The target was a phage tail tube protein from Vibrio, possibly a single domain of it: MSILGIVTIRVNGKAIQSTGGAELDLGGKEREAVVGGGRVLGSKATYKAPNLSVKVAVDANTNFNELQELTDATVDFEADSGHRFLLNRAFRTSTIKISESDGSYNFDMSAYTAEQV

The starting design was a helical minibinder of 82 residues: SSPEQLLAILEYFANDPAPRKQEIAAEVLVLFYEVIEENEEEGGGEEDEEDREIRAAIERILRKNPQVAARFEEIRRRRRQQ

A model of the two together, with the target as the first chain:
Amino acid sequence: MSILGIVTIRVNGKAIQSTGGAELDLGGKEREAVVGGGRVLGSKATYKAPNLSVKVAVDANTNFNELQELTDATVDFEADSGHRFLLNRAFRTSTIKISESDGSYNFDMSAYTAEQV
Amino acid sequence: SSPEQLLAILEYFANDPAPRKQEIAAEVLVLFYEVIEENEEEGGGEEDEEDREIRAAIERILRKNPQVAARFEEIRRRRRQQ
């Protein structure tokens, strides 16, 4: 089997198997110009917390009760490029939805910080 | 997810008795608040309506949760020192 574009994700040191669609938003400040009266009045930043969204394969060891209570986690994200990121103090941001058709569940997390390691 | 959704999660965490959730709330609220302050400084002391609403929400969460507020202020002091 050839796996192209697969990322490696660990939650509290435990690897999880992505079935696809992994996206990591590093967050931080997003800036845009504030315009009024035909001129730039200043700049405005919007804070955006780091966010990870991924679909995860269900296997025999999956504990959904534990996943629903997951908080204060350390998430290690390694992209196929070799870049690695650590999400600190991660917490779930959505409910768990199990997809029967592809044997997966959604896993959406935010965190205090994301840092390249 | 919008600022409102994140604030709702942080409020839920701040109200929770679990110390680890309260700490996360304090930590992330500080980052939120610092962005609001930066906008005000860069805008010459003027604050737009969205930032006013966010700041008011943060302050309300802190008033309701004194332990979170104390931690929030400690984190802010540390960050101002570098």

The site lay mostly on the target's strands. In its middle, the aromatic residues Y47, F91 and Y112 offered a nonpolar surface. Target residues T71, D72 and R89 formed a polar patch at one end, and K29, R31 and K44 a positively charged one at the other. The binder spanned these regions with helix 2, while helix 1 rested against target F91, and helix 3 and the loop before it faced target K44.

Nothing here was made or measured; every structure and every effect on binding is a prediction. Each step introduced one or more mutations into the template, meaning the best binder design so far, and was judged against it.

Step 1, I24Y in helix 2, was predicted to destabilize the complex severely. The isoleucine had fitted against target D72, R89 and F91, where the polar patch met the aromatic surface. With tyrosine there, the binder could no longer be placed with confidence. The longer, rigid ring was probably too much for a space that suited a compact aliphatic side chain.

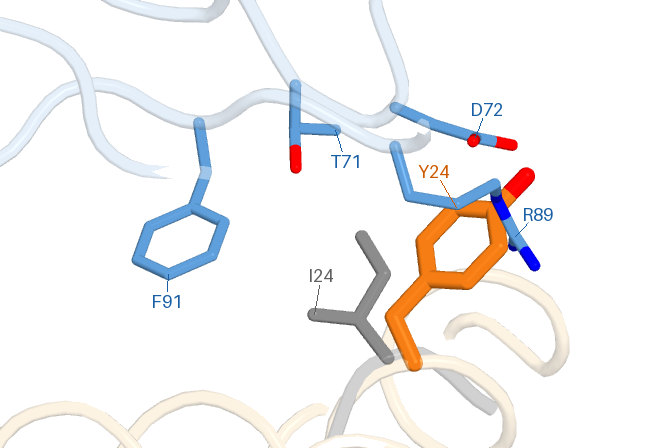
I24Y laid onto the earlier design's pose, with the old side chain in gray, the new one in orange, and target T71, D72, R89 and F91 in blue. Only one of the repeated predictions is pictured each time, with dashes for its possible hydrogen bonds; the description keeps to bonds found in a majority of the models.

Step 2 introduced L31F, midway along helix 2, and the calculation strongly disfavored it. Leucine had lain against target Y47 and Y112, whereas the variant yielded no reliable model of the complex. Aromatic rings can pack well together, but only with room to reach the proper angle, and that room may have been missing here.

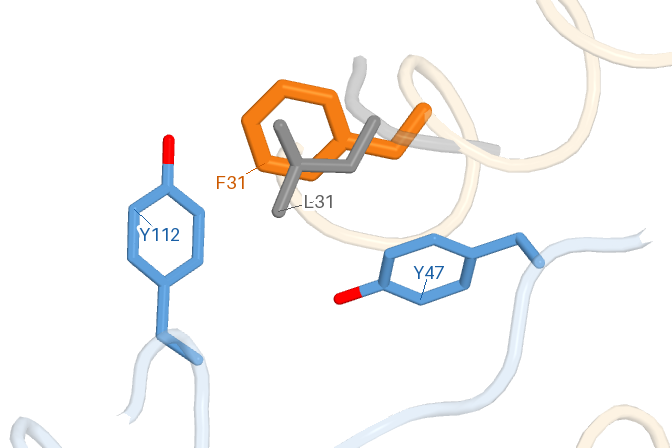
L31F with target Y47 and Y112.

In step 3, the charge reversal E38K in helix 2 was far inferior by the score. Glutamate had formed salt bridges with target K29 and R31. Lysine would have brought a positive charge up to these positive neighbors, and repulsion was a plausible reason why no convincing binding arrangement emerged.

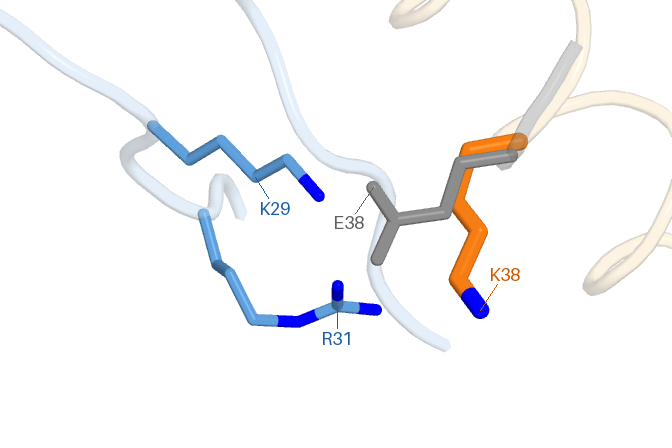
E38K with target K29 and R31.

D51A, in helix 3, was step 4, and it was heavily disfavored by the calculation. The aspartate had been paired with target K44, a salt bridge that alanine could not make, and the variant's position on the target was uncertain. Binder D48 and E50 had engaged the same lysine, but apparently these neighboring acids could not stand in for D51.

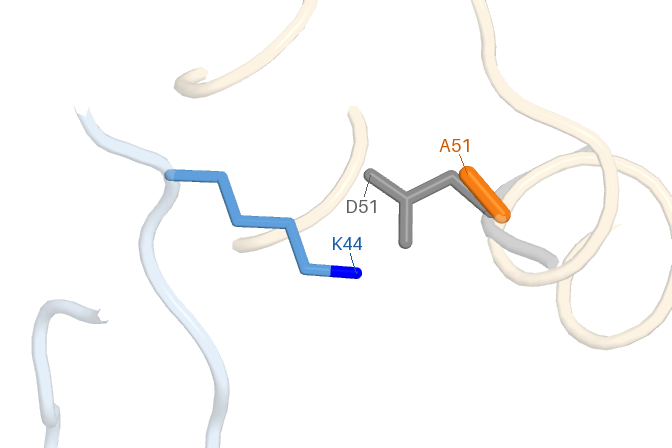
D51A with target K44.

Step 5 placed L6E in helix 1 and was predicted to destabilize the complex greatly. Leucine had covered parts of target Y47 and F91; the glutamate variant had no dependable pose. A carboxylate gives up water reluctantly, and an aromatic surface offers little in return, which probably accounted for the loss.

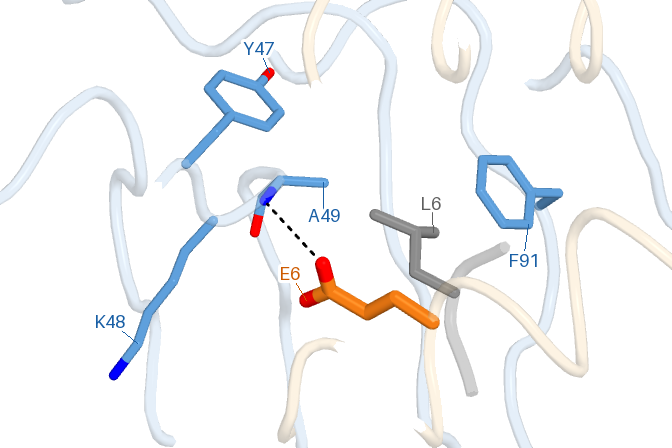
L6E with target Y47, K48, A49 and F91.

Step 6, V35I in helix 2, came out far inferior by the score. Valine had nestled among target K29, A45, T46 and Y47. Isoleucine kept the branching and added just one carbon, yet the complex could not be modelled confidently. This suggested a close fit against the target's strands, where even a conservative mutation could be too large.

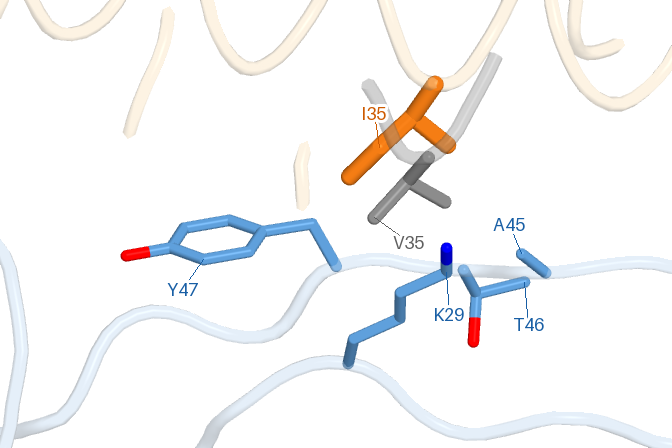
V35I with target K29, A45, T46 and Y47.

Step 7 brought P3D to the start of helix 1, and the calculation neither favored nor disfavored it appreciably. Proline had only grazed target T46, and aspartate only grazed target Y47. The position seemed too peripheral for this exchange to matter, and the starting design remained the template.

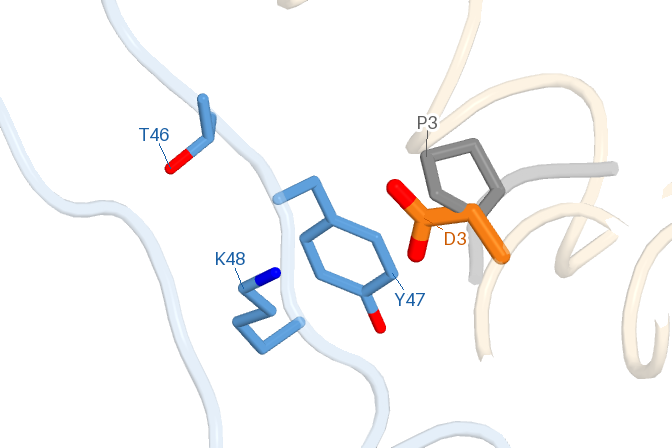
P3D with target T46, Y47 and K48.

In step 8, I75V in helix 4 was predicted to stabilize the complex. Isoleucine had made no lasting contact with the target, and valine merely brushed target Y112. Elsewhere, however, binder E23 gained a salt bridge with target R89. The smaller side chain may have let the helices settle a little differently, so that the benefit was indirect. I75V was carried forward in the template.

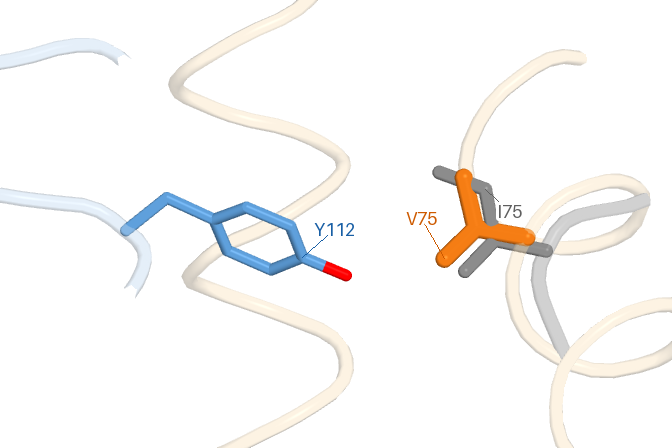
I75V with target Y112.

Step 9, L10F in helix 1, was strongly disfavored by the calculation. Leucine had had no consistent partner on the target, and the variant could not be positioned reliably, so the contacts did not explain the result. One possibility was that the larger ring disturbed the packing of the binder's own helices.

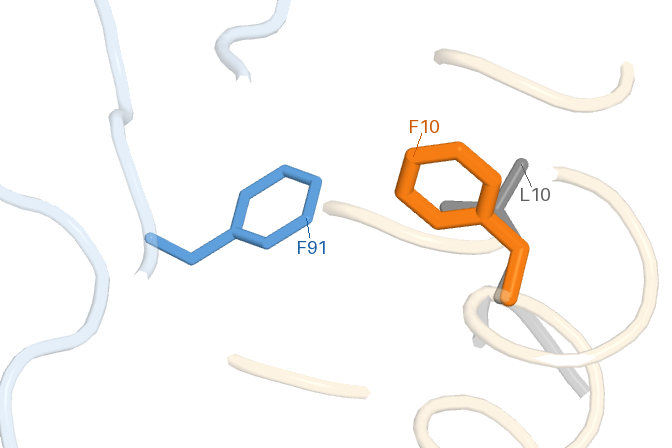
L10F with target F91.

L6Y, in helix 1, was step 10 and proved far inferior by the score. In the template, leucine had rested on target F91. Tyrosine lay against target A49 and S110 instead, and binder D48 lost its packing against target K44. As with glutamate at this position, the likely cost was the loss of a well-fitted nonpolar side chain over target F91, which the new contacts did not repay.

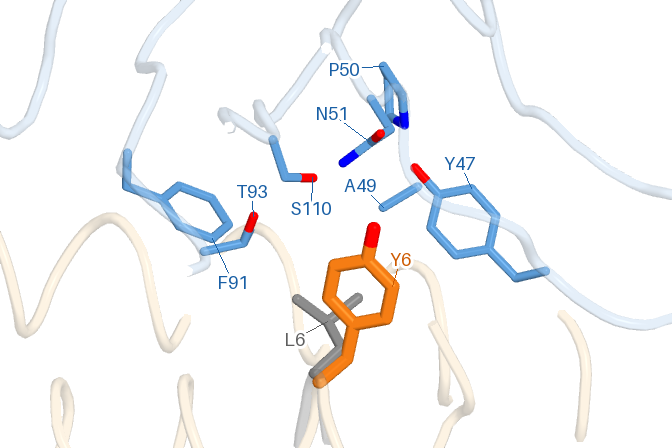
L6Y with nearby target residues, including A49, F91 and S110.

Step 11 combined I24T+V28E+E50G and was predicted to destabilize the complex sharply. In helix 2, I24 had contacted target D72, R89 and F91, and V28 had contacted target Y112; in helix 3, E50 had formed a salt bridge with target K44. No trustworthy pose remained. The mutations made two nonpolar positions polar and replaced an acid with glycine, which tends to loosen helices. Any of them could have done the damage.

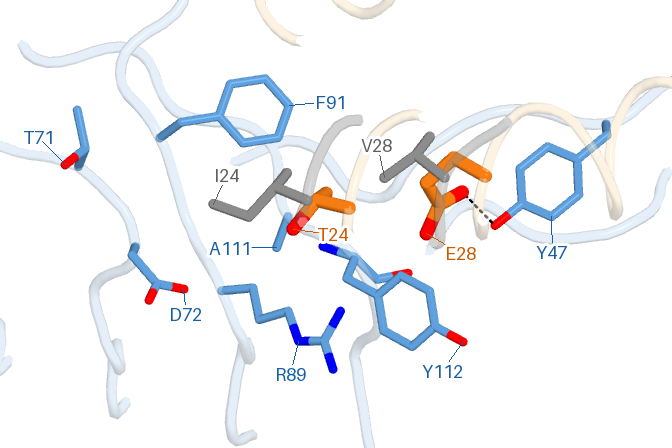
I24T and V28E with nearby target residues, including D72, R89, F91 and Y112.

In step 12, R20F+E27D+V28F, all in helix 2, was heavily disfavored by the calculation. Binder F20 still touched target D72 but lacked the arginine's salt bridge. Binder D27 kept both the bridge to target R89 and the contact with Y112, while binder F28 spread beyond target Y112 to F91 and A111.

The surroundings shifted too. Binder N39 gained packing against target K44, and binder E42 a hydrogen bond to target S43, but binder I24 and D48 stopped packing against target R89 and K44, respectively. Binder R71 also came close to the like charge of target R89. Crowding and repulsion may have outweighed the added contacts, although no single mutation could be blamed.

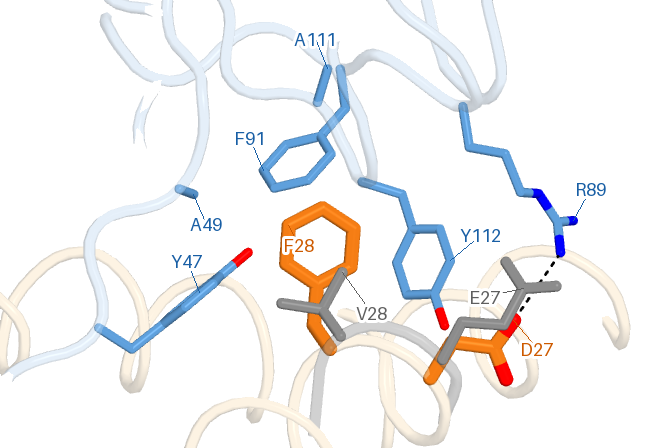
V28F and E27D with nearby target residues, including R89, F91, A111 and Y112.

Step 13, Y33W in helix 2, was superior by the score. Neither ring made sustained contact with the target. The gains appeared at other positions: binder E27 packed against target R89, binder N39 against target K44, and binder E42 hydrogen-bonded to target S43. Tryptophan perhaps adjusted how helix 2 was held and presented. Y33W joined I75V in the template.

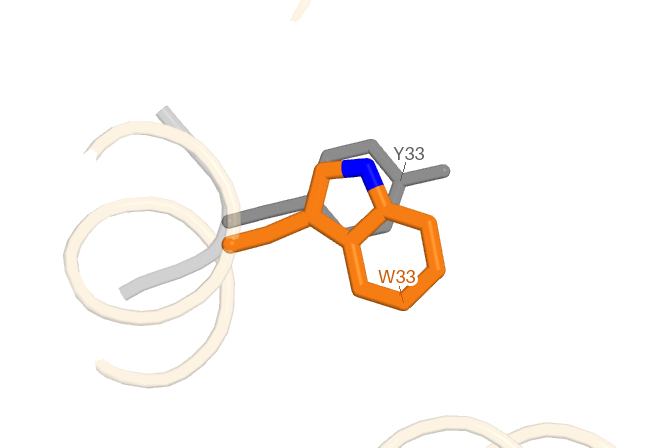
Y33W, with no target residue near enough to be drawn.

Step 14 introduced V28S in helix 2, which was predicted to destabilize the complex severely. Valine had sat against target Y112, and serine scarcely reached it. Unlike the earlier mutations of V28, this one stood alone, so it gave direct evidence that the position mattered. A small polar side chain probably left the tyrosine ring poorly covered.

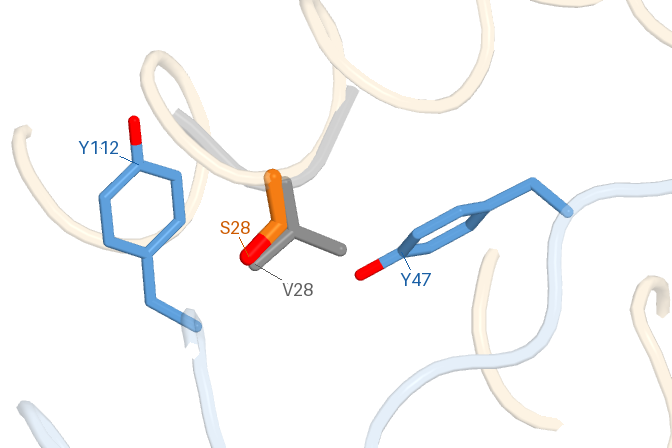
V28S with target Y47 and Y112.

Step 15 combined L6M+R20S+L31P, and the calculation strongly favored it. In helix 1, methionine preserved the contact with target F91, as suited a flexible nonpolar chain. In helix 2, serine still touched target D72 without the arginine's salt bridge, and proline kept the leucine's contact with target Y47 but not with Y112. Binder E42 also lost its salt bridge to target R31 and its hydrogen bond to target S43.

These changes were mostly losses and did not explain so large a gain. Proline usually bends or breaks a helix, and a bend might have fitted helix 2 better to the strands, but none of the three mutations was tried alone. All three entered the template.

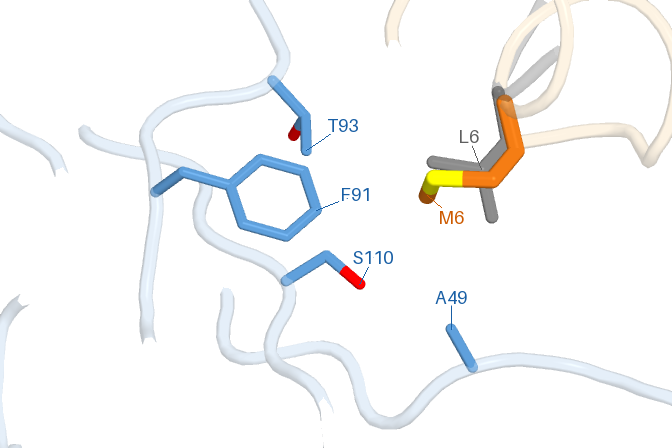
L6M with target A49, F91, T93 and S110.

Step 16 repeated L10F on the new template, and the variant was inferior by the score. Leucine had just skimmed target F91, whereas phenylalanine packed against it, and binder E42 regained its salt bridge with target R31. More contact thus did not make a better design. As in step 9, the ring may have been awkward to accommodate within the binder, and L10 was retained.

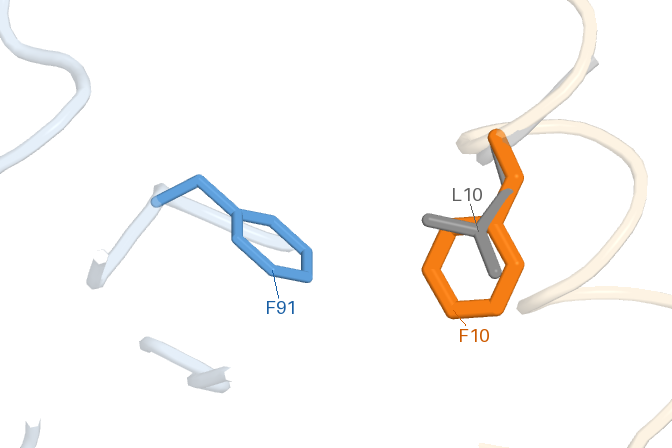
L10F with target F91.

In step 17, E38T in helix 2 left the predicted stability of the complex essentially unchanged, and it was not carried forward. Threonine traded the salt bridges with target K29 and R31 for a hydrogen bond to K29. Binder E42 took up a bridge to target R31, while binder K21 lost contact with target T71. Read beside E38K, this suggested that a neutral polar residue could serve here, perhaps helped by the nearby acid, whereas a positive one could not.

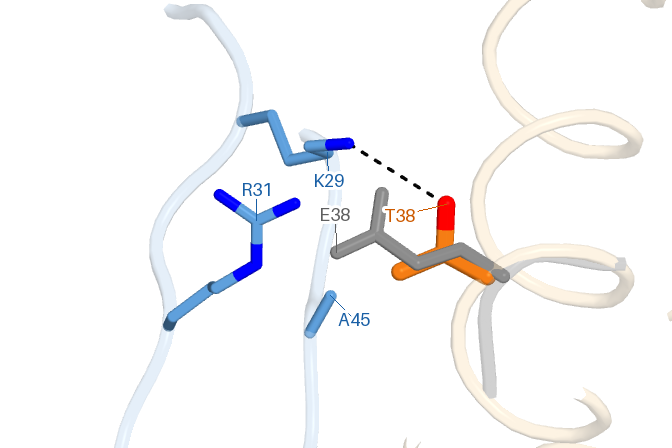
E38T with target K29, R31 and A45.

Step 18, F32R in helix 2, was strongly disfavored by the calculation. Phenylalanine had packed against the ring of target Y47, and the arginine variant gave no credible placement. Putting a long charged side chain in place of an aromatic one probably broke up the nonpolar center of the interface, and the template kept F32.

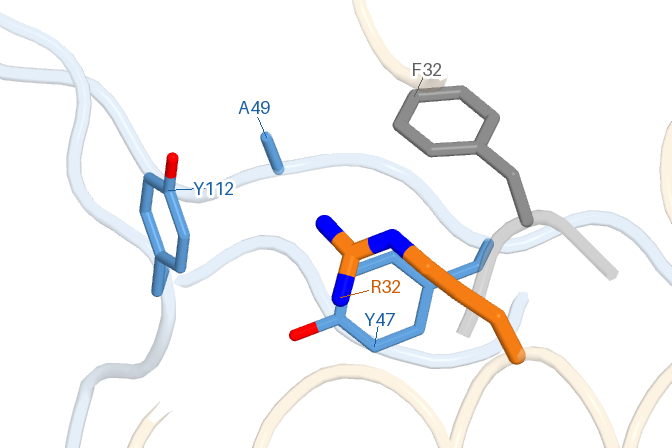
F32R with target Y47, A49 and Y112.

The best design overall carried L6M+R20S+L31P+Y33W+I75V and was far superior to the start by the score. Its interface was confidently predicted and included a hydrogen bond from binder R79, in helix 4, to target Y112. Its sequence was: SSPEQMLAILEYFANDPAPSKQEIAAEVLVPFWEVIEENEEEGGGEEDEEDREIRAAIERILRKNPQVAARFEEVRRRRRQQ

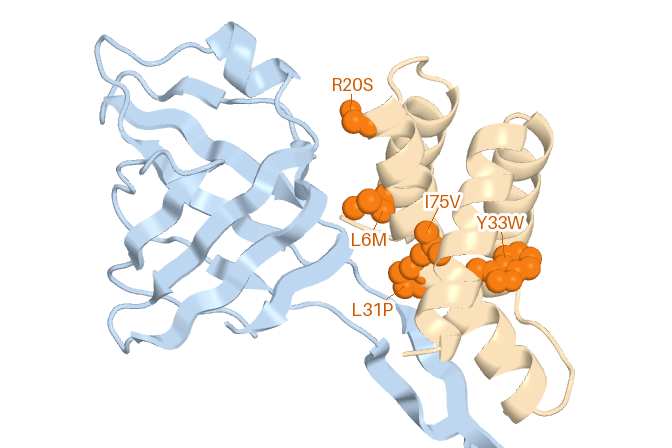
The whole final complex, with the target in pale blue, the binder in pale orange, and side chains that differ from the start as orange spheres.

Taken together, the predictions favored a binder that covered the target's aromatic surface with closely sized nonpolar side chains. Binder M6, I9, F13 and I24 gathered on target F91, binder V28 met target Y112, and binder P31, F32 and V35 met target Y47. Position 6 accepted leucine or methionine, and position 31 leucine or proline, while isoleucine at 24, valine at 28 and 35, and phenylalanine at 32 were preferred to the alternatives tried.

Around that center, the predictions favored acids facing the target's basic residues: binder E23 and E27 toward target R89, and binder D48, E50 and D51 toward target K44. Binder position 38, facing target K29 and R31, could be glutamate or threonine. Away from the main contacts, W33 and V75 helped, probably indirectly. The changes to avoid, by these calculations, were added bulk at binder positions 10, 24, 31 and 35, polar or charged side chains at 6, 28 and 32, a positive charge at 38, and removal of the acid at 51.